# Mutating a nanobody against a universal stress protein

The target is a universal stress protein family member from unclassified Halobacteriales, possibly a single domain of it.

Target sequence: MRVIVGVNGSESAMAALDAAVERARTADDDLTVAVYGGPNPVDVVETQVRDRLSTLEIDVSVERLEGHPGGLLVERAEQGEFDRIVLAGGTRSPLGKIQFDSTVEFVLMNAQTAVTLIR

Starting nanobody, numbered sequentially like the target: EVQLVESGGGLVQPGGSLRLSCAASGSTSDVMVMAWYRQAPGKGRELVAGIFFDDVIIYADSVKGRFTISRDNAKNTLYLQMNSLRPEDTAVYYCAFIIFDEETGEIQKYWGQGTLVTVSS

Predicted starting complex, target first:
């Protein structure tokens, strides 16, 4: 499958990246990593991701999303004919509720590409 | 395994109001988002409004202040109150439920068949 994984550098996003890489090895997926800014600038996130991919000993395409990350991710997935978008599945608050960032919310509401959330 | 039936569409004059309903049946315990979309002739389907399970609400800019999304969890029903309707609101309105399968991580979207709203003088 052609898979695009969106990563903003958060702990949950890096765990989602690890899971996406593991699946790509097992299923022989064509994996692209799309990095975007969150708490840290996109340049910092890209470095973090490339370092993690080096540790995982995998050579995959890494792309930067500069602009509205949800919109660009949806557009990139459609234009590249990706089969699946992968994102971190949110975090639980102290009250047990799942919370999503605005990029995940946008993708859930606007993507026609299949979406997987990794938690 | 979710079925959605929209109702409440019709013909209305500019400035008028309509209330759309979407009745859901089936397994709704894993619903993450309940949303209204619309599709005008010759255009793509666009988001109108959505409610997340944690009550976060999002509106398209074109409907803010005129439309109100709400839900009744006891009745498994989603509503859209449309006020101050304009000719450009003419479209088929679709209800969608977005479900997250915690075991697989996959997102599924379920759609109703749509209800037509026509705004004309």
């Amino acid at each position: 499958m052609r898979v695009i994984v969106g990563v903003n550098g958060s702990e949950s996003a890096m765990a989602a990246l690890d899971a996406a890489v593991e699946r790509a090895r097992t299923a022989d997926d064509d994996l692209t990593v799309a990095v975007y800014g969150g708490p840290n600038p996109v340049d910092v996130v890209e470095t973090q991701v490339r370092d993690r991919l080096s540790t995982l000993e995998i050579d995959v395409s890494v792309e930067r999303l500069e602009g509205h990350p949800g919109g660009l991710l949806v557009e990139r997935a459609e234009q590249g004919e990706f089969d699946r978008i992968v994102l971190a599945g949110g975090t639980r608050s102290p009250l047990g509720k799942i919370q999503f960032d605005s990029t995940v919310e946008f993708v859930l509401m606007n993507a026609q590409t299949a979406v997987t959330l990794i938690r | 395994e979710v079925q959605l039936v929209e109702s409440g569409g019709g013909l209305v004059q500019p400035g008028g109001s309509l209330r759309l309903s979407c009745a859901a049946s089936g397994s709704t315990s894993d619903v993450m988002v309940m949303a209204w979309y619309r599709q005008a002739p010759g255009k793509g389907r666009e988001l109108v409004a959505g409610i997340f399970f944690d009550d976060v609400i999002i509106y398209a800019d074109s409907v803010k202040g005129r439309f109100t999304i709400s839900r009744d969890n006891a009745k498994n029903t989603l509503y859209l109150q449309m006020n101050s309707l304009r000719p450009e609101d003419t479209a088929v309105y679709y209800c969608a439920f977005i479900i997250f399968d915690e075991e697989t991580g996959e997102i599924q979207k379920y759609w109703g068949q749509g209800t037509l709203v026509t705004v004309s003088s």

All structures and binding outcomes here are computational estimates, and none has been measured.

## F53L

What happens when leucine replaces the binder's Phe53 in CDR2?

Prediction: The mutant comes out level with the starting design, which remains the current lead. Phe53 rests against target Ile98, whereas leucine only grazes target Lys97. The aromatic contact appears to contribute little.

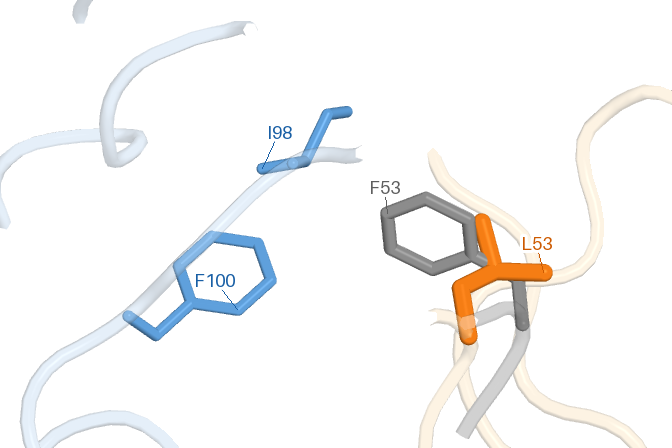
F53L near target Ile98 and Phe100, with the old side chain gray, the new one orange and target residues blue. Throughout, dashed lines are the polar contacts of just the one model drawn; the text counts only contacts that most of the models share.

## K109W

How does tryptophan fare in place of the binder's Lys109 in CDR3?

Prediction: It is predicted to destabilize the complex severely. Lys109 donates a hydrogen bond to the backbone of target Ala111, and the mutant has no reliable binding arrangement. A rigid, bulky ring is probably a poor substitute for a flexible chain with a polar tip.

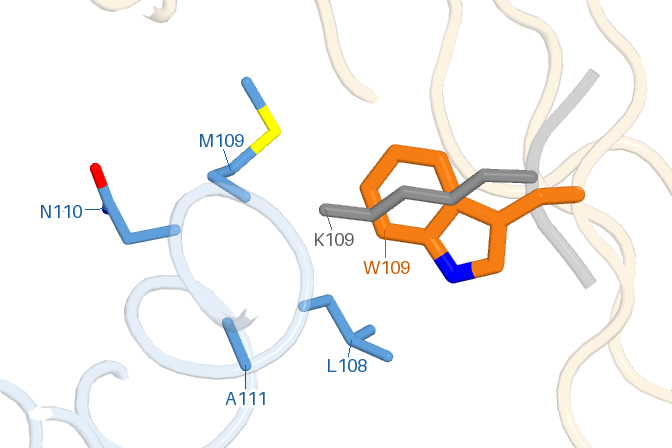
K109W near target Leu108, Met109, Asn110 and Ala111.

## V33I + G50V + G105I

What follows from enlarging one residue in each CDR?

Prediction: This mutant falls far behind in the prediction. In the current lead, binder Val33 lies against target Met109, Gly50 skims that same residue, and Gly105 forms a backbone hydrogen bond with target Leu117. The mutant cannot be placed with confidence. Crowding is plausible, but no single mutation can be blamed.

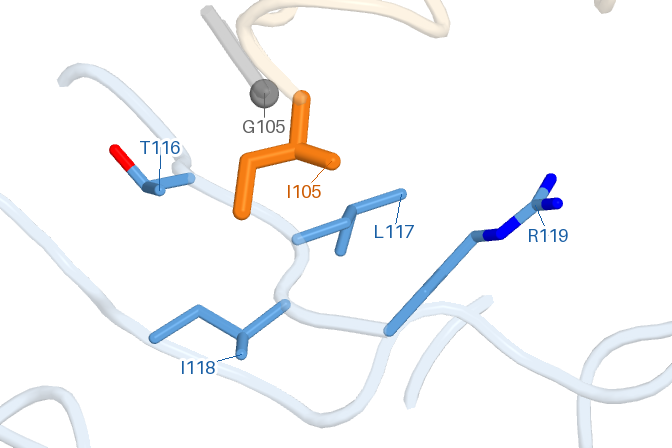
G105I near target Thr116, Leu117, Ile118 and Arg119.

## G105L

What does leucine do in place of Gly105 in CDR3?

Prediction: Expected affinity is essentially unchanged, and the current lead stays. Binder Leu105 keeps glycine's hydrogen bond with target Leu117. That bond joins the two backbones, which may explain why adding this side chain makes so little difference.

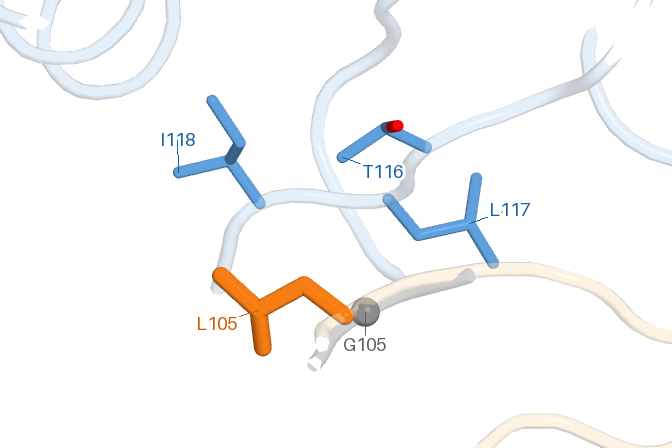
G105L near target Thr116, Leu117 and Ile118.

## T104P

How does the complex respond to proline at Thr104 in CDR3?

Prediction: The mutation is expected to reduce affinity. Binder Thr104 brushes target Thr116, while proline makes no persistent contact. So light a contact hardly explains the loss. Proline restricts backbone shape and might strain the loop next to Gly105.

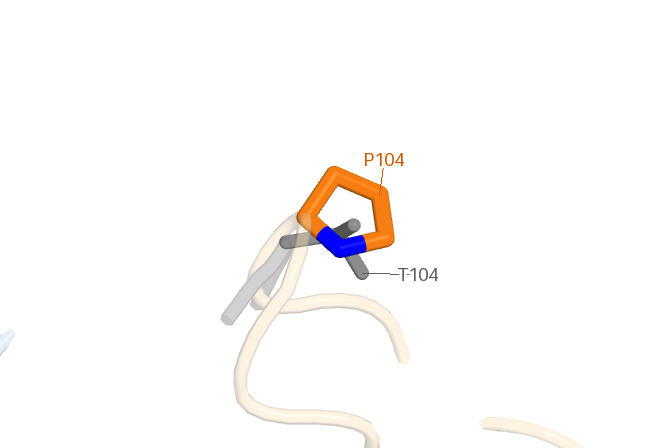
T104P, with no target residue close enough to be drawn.

## G105L + E106W + K109N

What is the effect of combining these CDR3 mutations?

Prediction: Together they are predicted to destabilize the complex greatly. The current lead uses these positions for the backbone bond to target Leu117, a salt bridge to target Arg84 and the hydrogen bond to target Ala111. No dependable arrangement emerges for the mutant. Since G105L alone is neutral, suspicion falls on the other mutations or the combination.

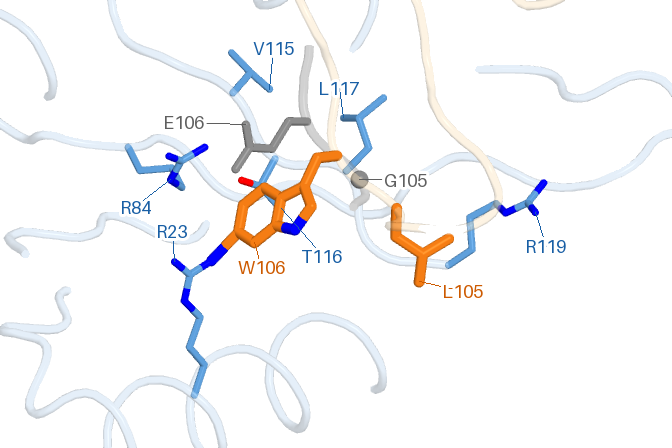
E106W and G105L near target Arg23, Arg84, Thr116 and Leu117.

## D54T

Does it matter if Asp54 in CDR2 becomes threonine?

Prediction: The mutant neither gains nor loses ground in the prediction and is not kept. Both side chains make only glancing contact with target Ile98, so the binder's negative charge here seems dispensable.

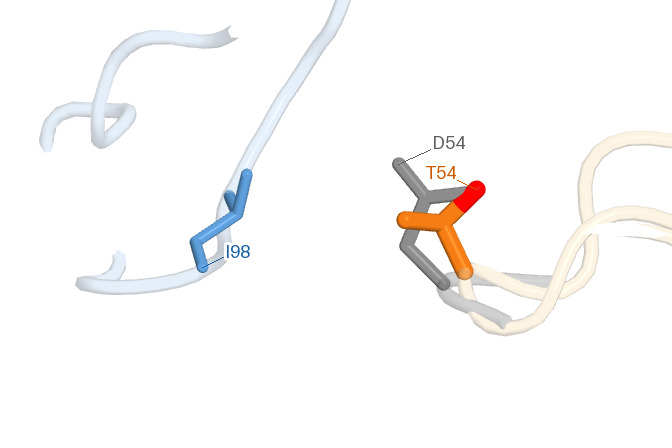
D54T near target Ile98.

## G50N + G105L + E106T

How does asparagine in CDR2 combine with leucine and threonine in CDR3?

Prediction: Affinity is expected to drop sharply. The current lead's light touch on target Met109, backbone bond to Leu117 and salt bridge to Arg84 give way to an uncertain binding arrangement. Threonine cannot supply the charge of binder Glu106, and asparagine may crowd position 50, but their effects are not separated.

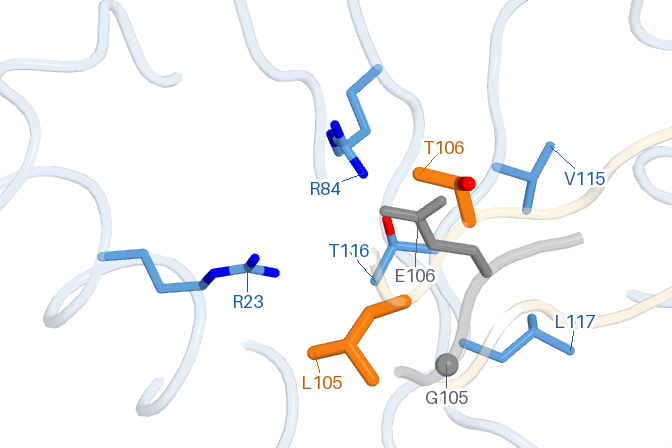
G105L and E106T near target Arg23, Arg84, Thr116 and Leu117.

## F53Y

What comes of adding a hydroxyl to the binder's Phe53?

Prediction: The modelled complex is about as stable as before, so phenylalanine stays. Tyrosine retains the contact with target Ile98, hydrogen bonds to its backbone and also leans on target Lys97. With leucine neutral too, this position appears tolerant, and extra contacts do not guarantee a gain.

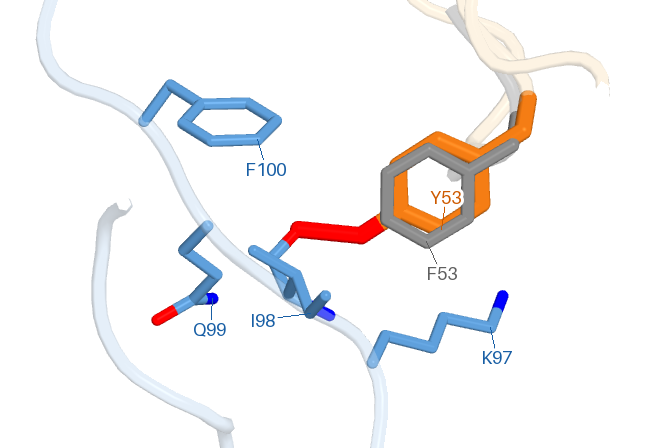
F53Y near target Lys97, Ile98, Gln99 and Phe100.

## D54N + I58G + K109R

Where do these mutations in CDR2 and CDR3 leave the design?

Prediction: It comes out even with the current lead, which is retained. Binder position 54 loses its faint contact with target Ile98, and glycine gives up Ile58's packing against target Met109. Arg109 keeps the bond to the backbone of target Ala111 and adds one to that of Leu108. Gains and losses may cancel, or each may be small.

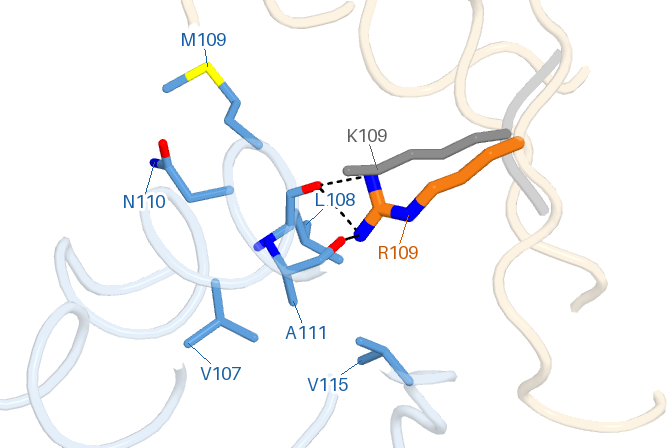
K109R near target Leu108, Met109, Asn110 and Ala111.

## E102L

What happens when Glu102 in CDR3 is exchanged for leucine?

Prediction: The exchange is predicted to destabilize the complex. Binder Glu102 forms a salt bridge with target Arg119, which leucine only brushes. Binder Glu106 gains packing against target Arg84, but this apparently cannot make up for the lost charge pair.

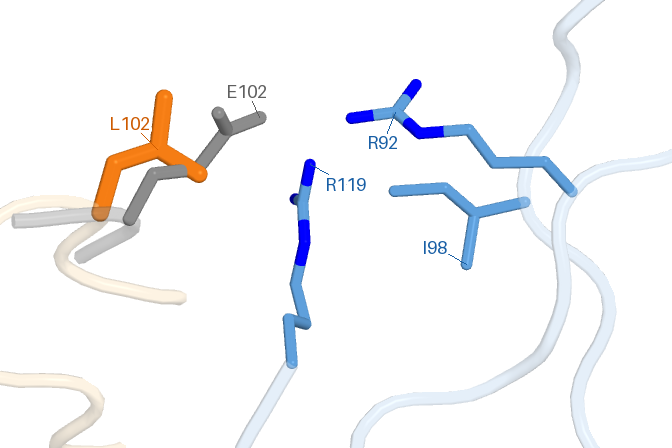
E102L near target Arg92, Ile98 and Arg119.

## E106N

How does asparagine compare with Glu106 in CDR3?

Prediction: E106N is expected to enhance affinity and becomes the current lead. The salt bridge to target Arg84 is replaced by hydrogen bonds to both Arg84 and target Thr116. The shorter side chain seems better placed to engage the two together, even without a charge.

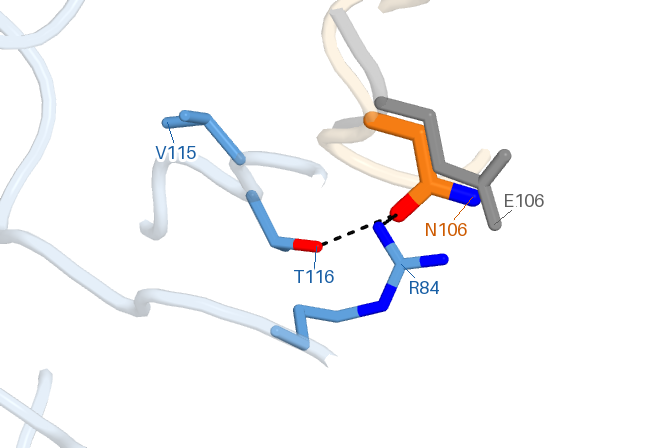
E106N near target Arg84, Val115 and Thr116.

## V31L + F100L + I107V

What results from these hydrophobic swaps in CDR1 and CDR3?

Prediction: The mutant comes out ahead in the prediction, and all three mutations join the current lead. Binder position 31 has no lasting target contact before or after. Binder Leu100 keeps phenylalanine's contact with target Leu117 but drops the one with Arg119. Val107, like isoleucine, nestles against target Leu108, Val115 and Leu117 and bonds to the Val115 backbone. Smaller CDR3 side chains may fit more comfortably, though the contacts show no clear cause and no mutation is tested alone.

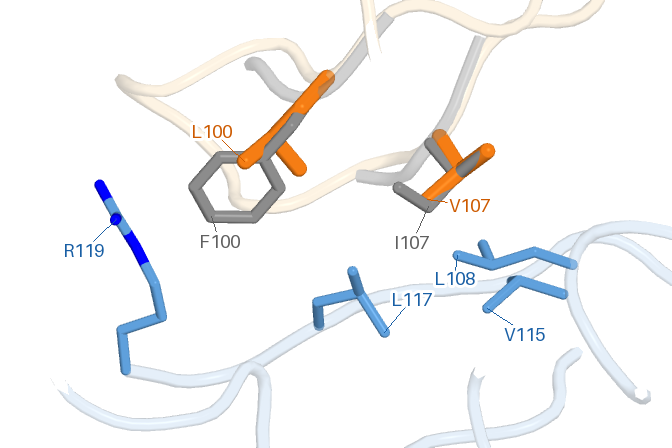
I107V and F100L near target Leu108, Val115, Leu117 and Arg119.

## I98M

What does methionine do in place of the binder's Ile98 in CDR3?

Prediction: It is predicted to stabilize the complex and is carried into the current lead. Isoleucine hardly reaches target Leu108, whereas methionine settles against it. A longer, unbranched side chain probably closes the gap to this hydrophobic helix residue.

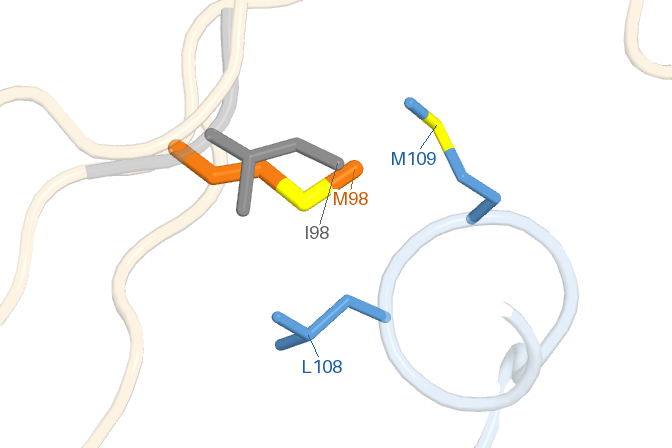
I98M near target Leu108 and Met109.

## G50R

How does the design respond to arginine at Gly50 in CDR2?

Prediction: A large reduction in affinity is expected. Arginine presses against target Met109, which glycine only skims. Binder Tyr37 gains packing with that methionine and binder Lys109 bonds to the backbone of target Leu108, but binder Phe52 loses its hold on Met109. A large, charged group likely disturbs this hydrophobic pocket. The earlier mutants carrying valine or asparagine here are consistent with a need for space, although both had other mutations.

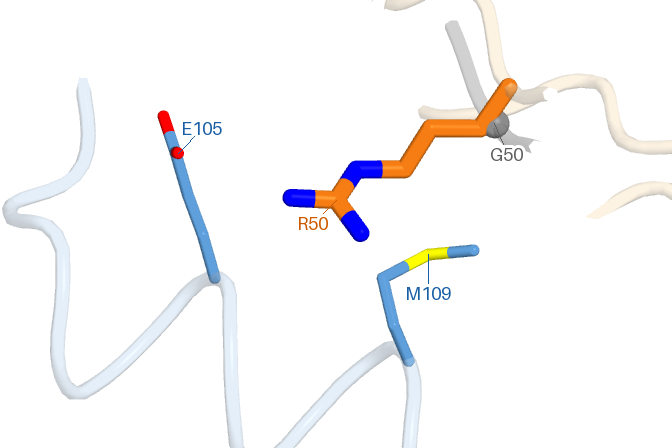
G50R near target Glu105 and Met109.

## V107G

What follows from replacing the binder's Val107 with glycine?

Prediction: The complex is predicted to be strongly destabilized. The backbone bond to target Val115 survives, but packing against target Leu108, Val115 and Leu117 disappears, as does the salt bridge from binder Glu102 to target Arg119. Valine appears to anchor the loop, and glycine may both leave a cavity and loosen the backbone.

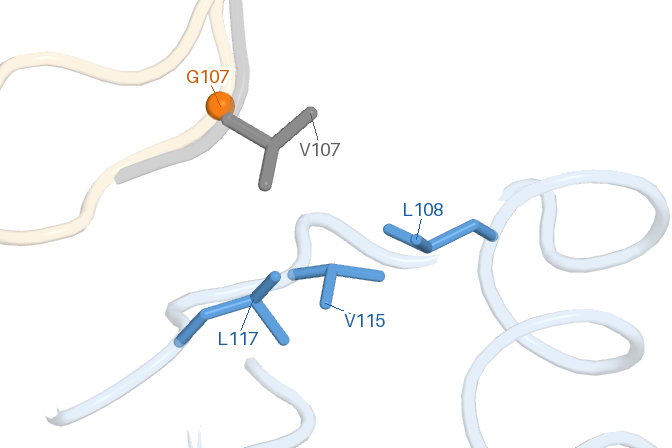
V107G near target Leu108, Val115 and Leu117.

## N106R

How does arginine fare at the binder's Asn106?

Prediction: This mutant comes out behind in the prediction. Asparagine's hydrogen bonds to target Arg84 and Thr116 are lost. The new arginine lies against Arg84, bringing like charges together, so repulsion probably adds to the cost.

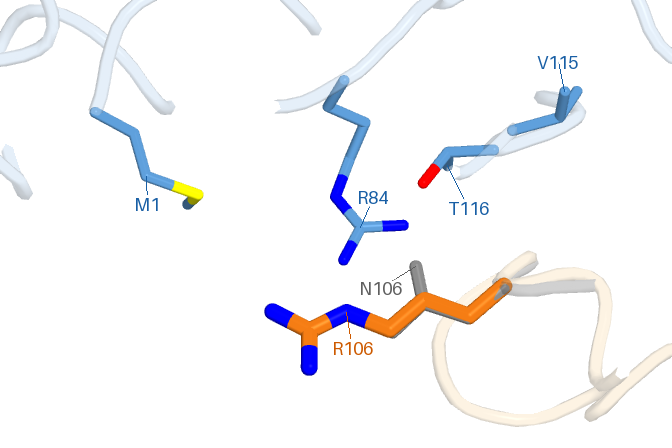
N106R near target Met1, Arg84, Val115 and Thr116.

## N106D

And what if the binder's Asn106 becomes aspartate?

Prediction: Expected affinity holds steady, and asparagine stays. Aspartate forms a salt bridge with target Arg84 and keeps the hydrogen bond to target Thr116. Since it matches asparagine, which outperforms glutamate, suitable length and access to Thr116 seem more important than negative charge.

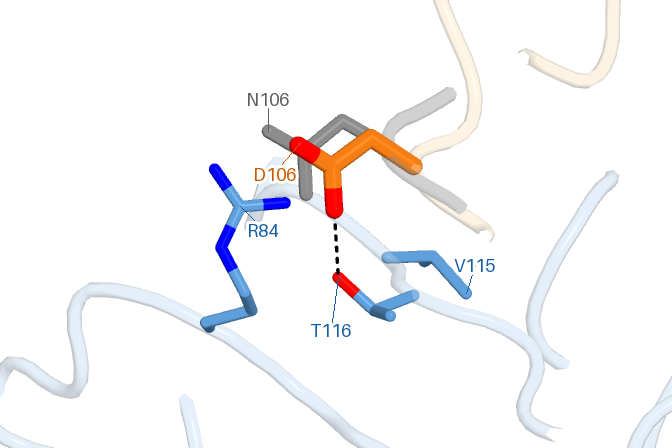
N106D near target Arg84, Val115 and Thr116.

## M32L

What is the effect of leucine at Met32 in CDR1?

Prediction: There is no appreciable change in predicted stability, so methionine is kept. Binder Met32 contacts target Phe100 and Leu117, while leucine keeps only Phe100. Binder Phe52 meanwhile trades target Phe100 for Leu108. This hydrophobic patch seems able to rearrange at little cost.

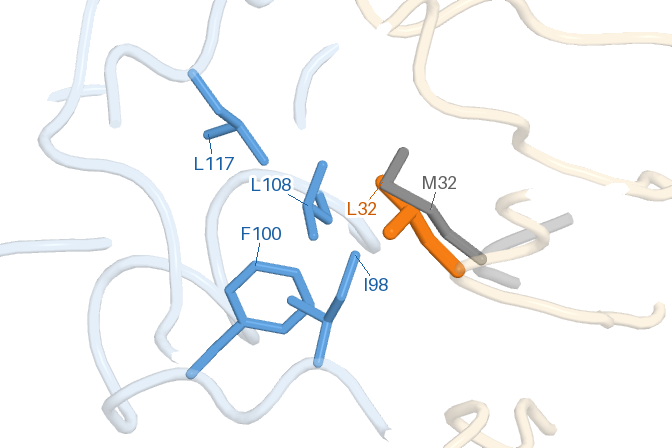
M32L near target Ile98, Phe100, Leu108 and Leu117.

## The final design and what the target wants

The best design carries V31L + I98M + F100L + E106N + I107V. It comes out far ahead of the start in the prediction, with a confidently modelled interface.

Final sequence: EVQLVESGGGLVQPGGSLRLSCAASGSTSDLMVMAWYRQAPGKGRELVAGIFFDDVIIYADSVKGRFTISRDNAKNTLYLQMNSLRPEDTAVYYCAFMILDEETGNVQKYWGQGTLVTVSS

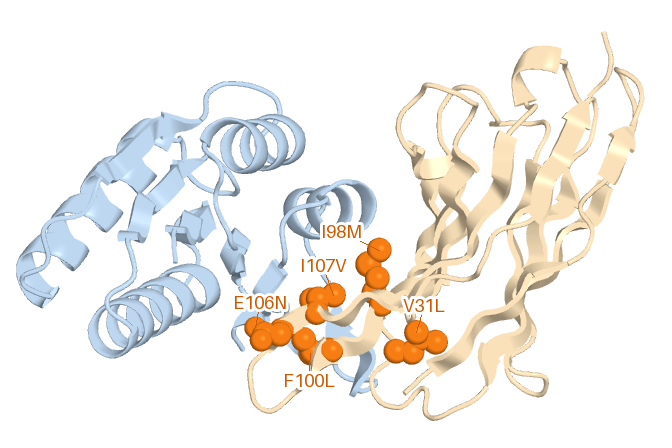
The whole final complex, with the target pale blue, the binder pale orange and side chains that differ from the start as orange spheres.

The predictions favor a CDR3 that lies along the target's strand, with backbone hydrogen bonds from binder positions 105 and 107 to target Leu117 and Val115. Position 107 needs a hydrophobic side chain such as valine to sit among target Leu108, Val115 and Leu117. Binder Met98 and Leu100 extend that packing.

Around this core, the favored polar residues are glutamate at binder position 102 for target Arg119, asparagine or aspartate at 106 for target Arg84 and Thr116, and lysine, or possibly arginine, at 109 for the backbone of target Ala111.

On the helix, target Met109 is held by binder Val33, Leu47 and Phe52, with Tyr37 bonding to its backbone and Gly50 apparently leaving it room. Binder positions 32, 53, 54 and 105 tolerate the single substitutions tried, without predicted benefit.

The predictions argue against arginine at binder position 50 or 106, leucine in place of the charge at 102, proline at 104, glycine at 107 and tryptophan at 109.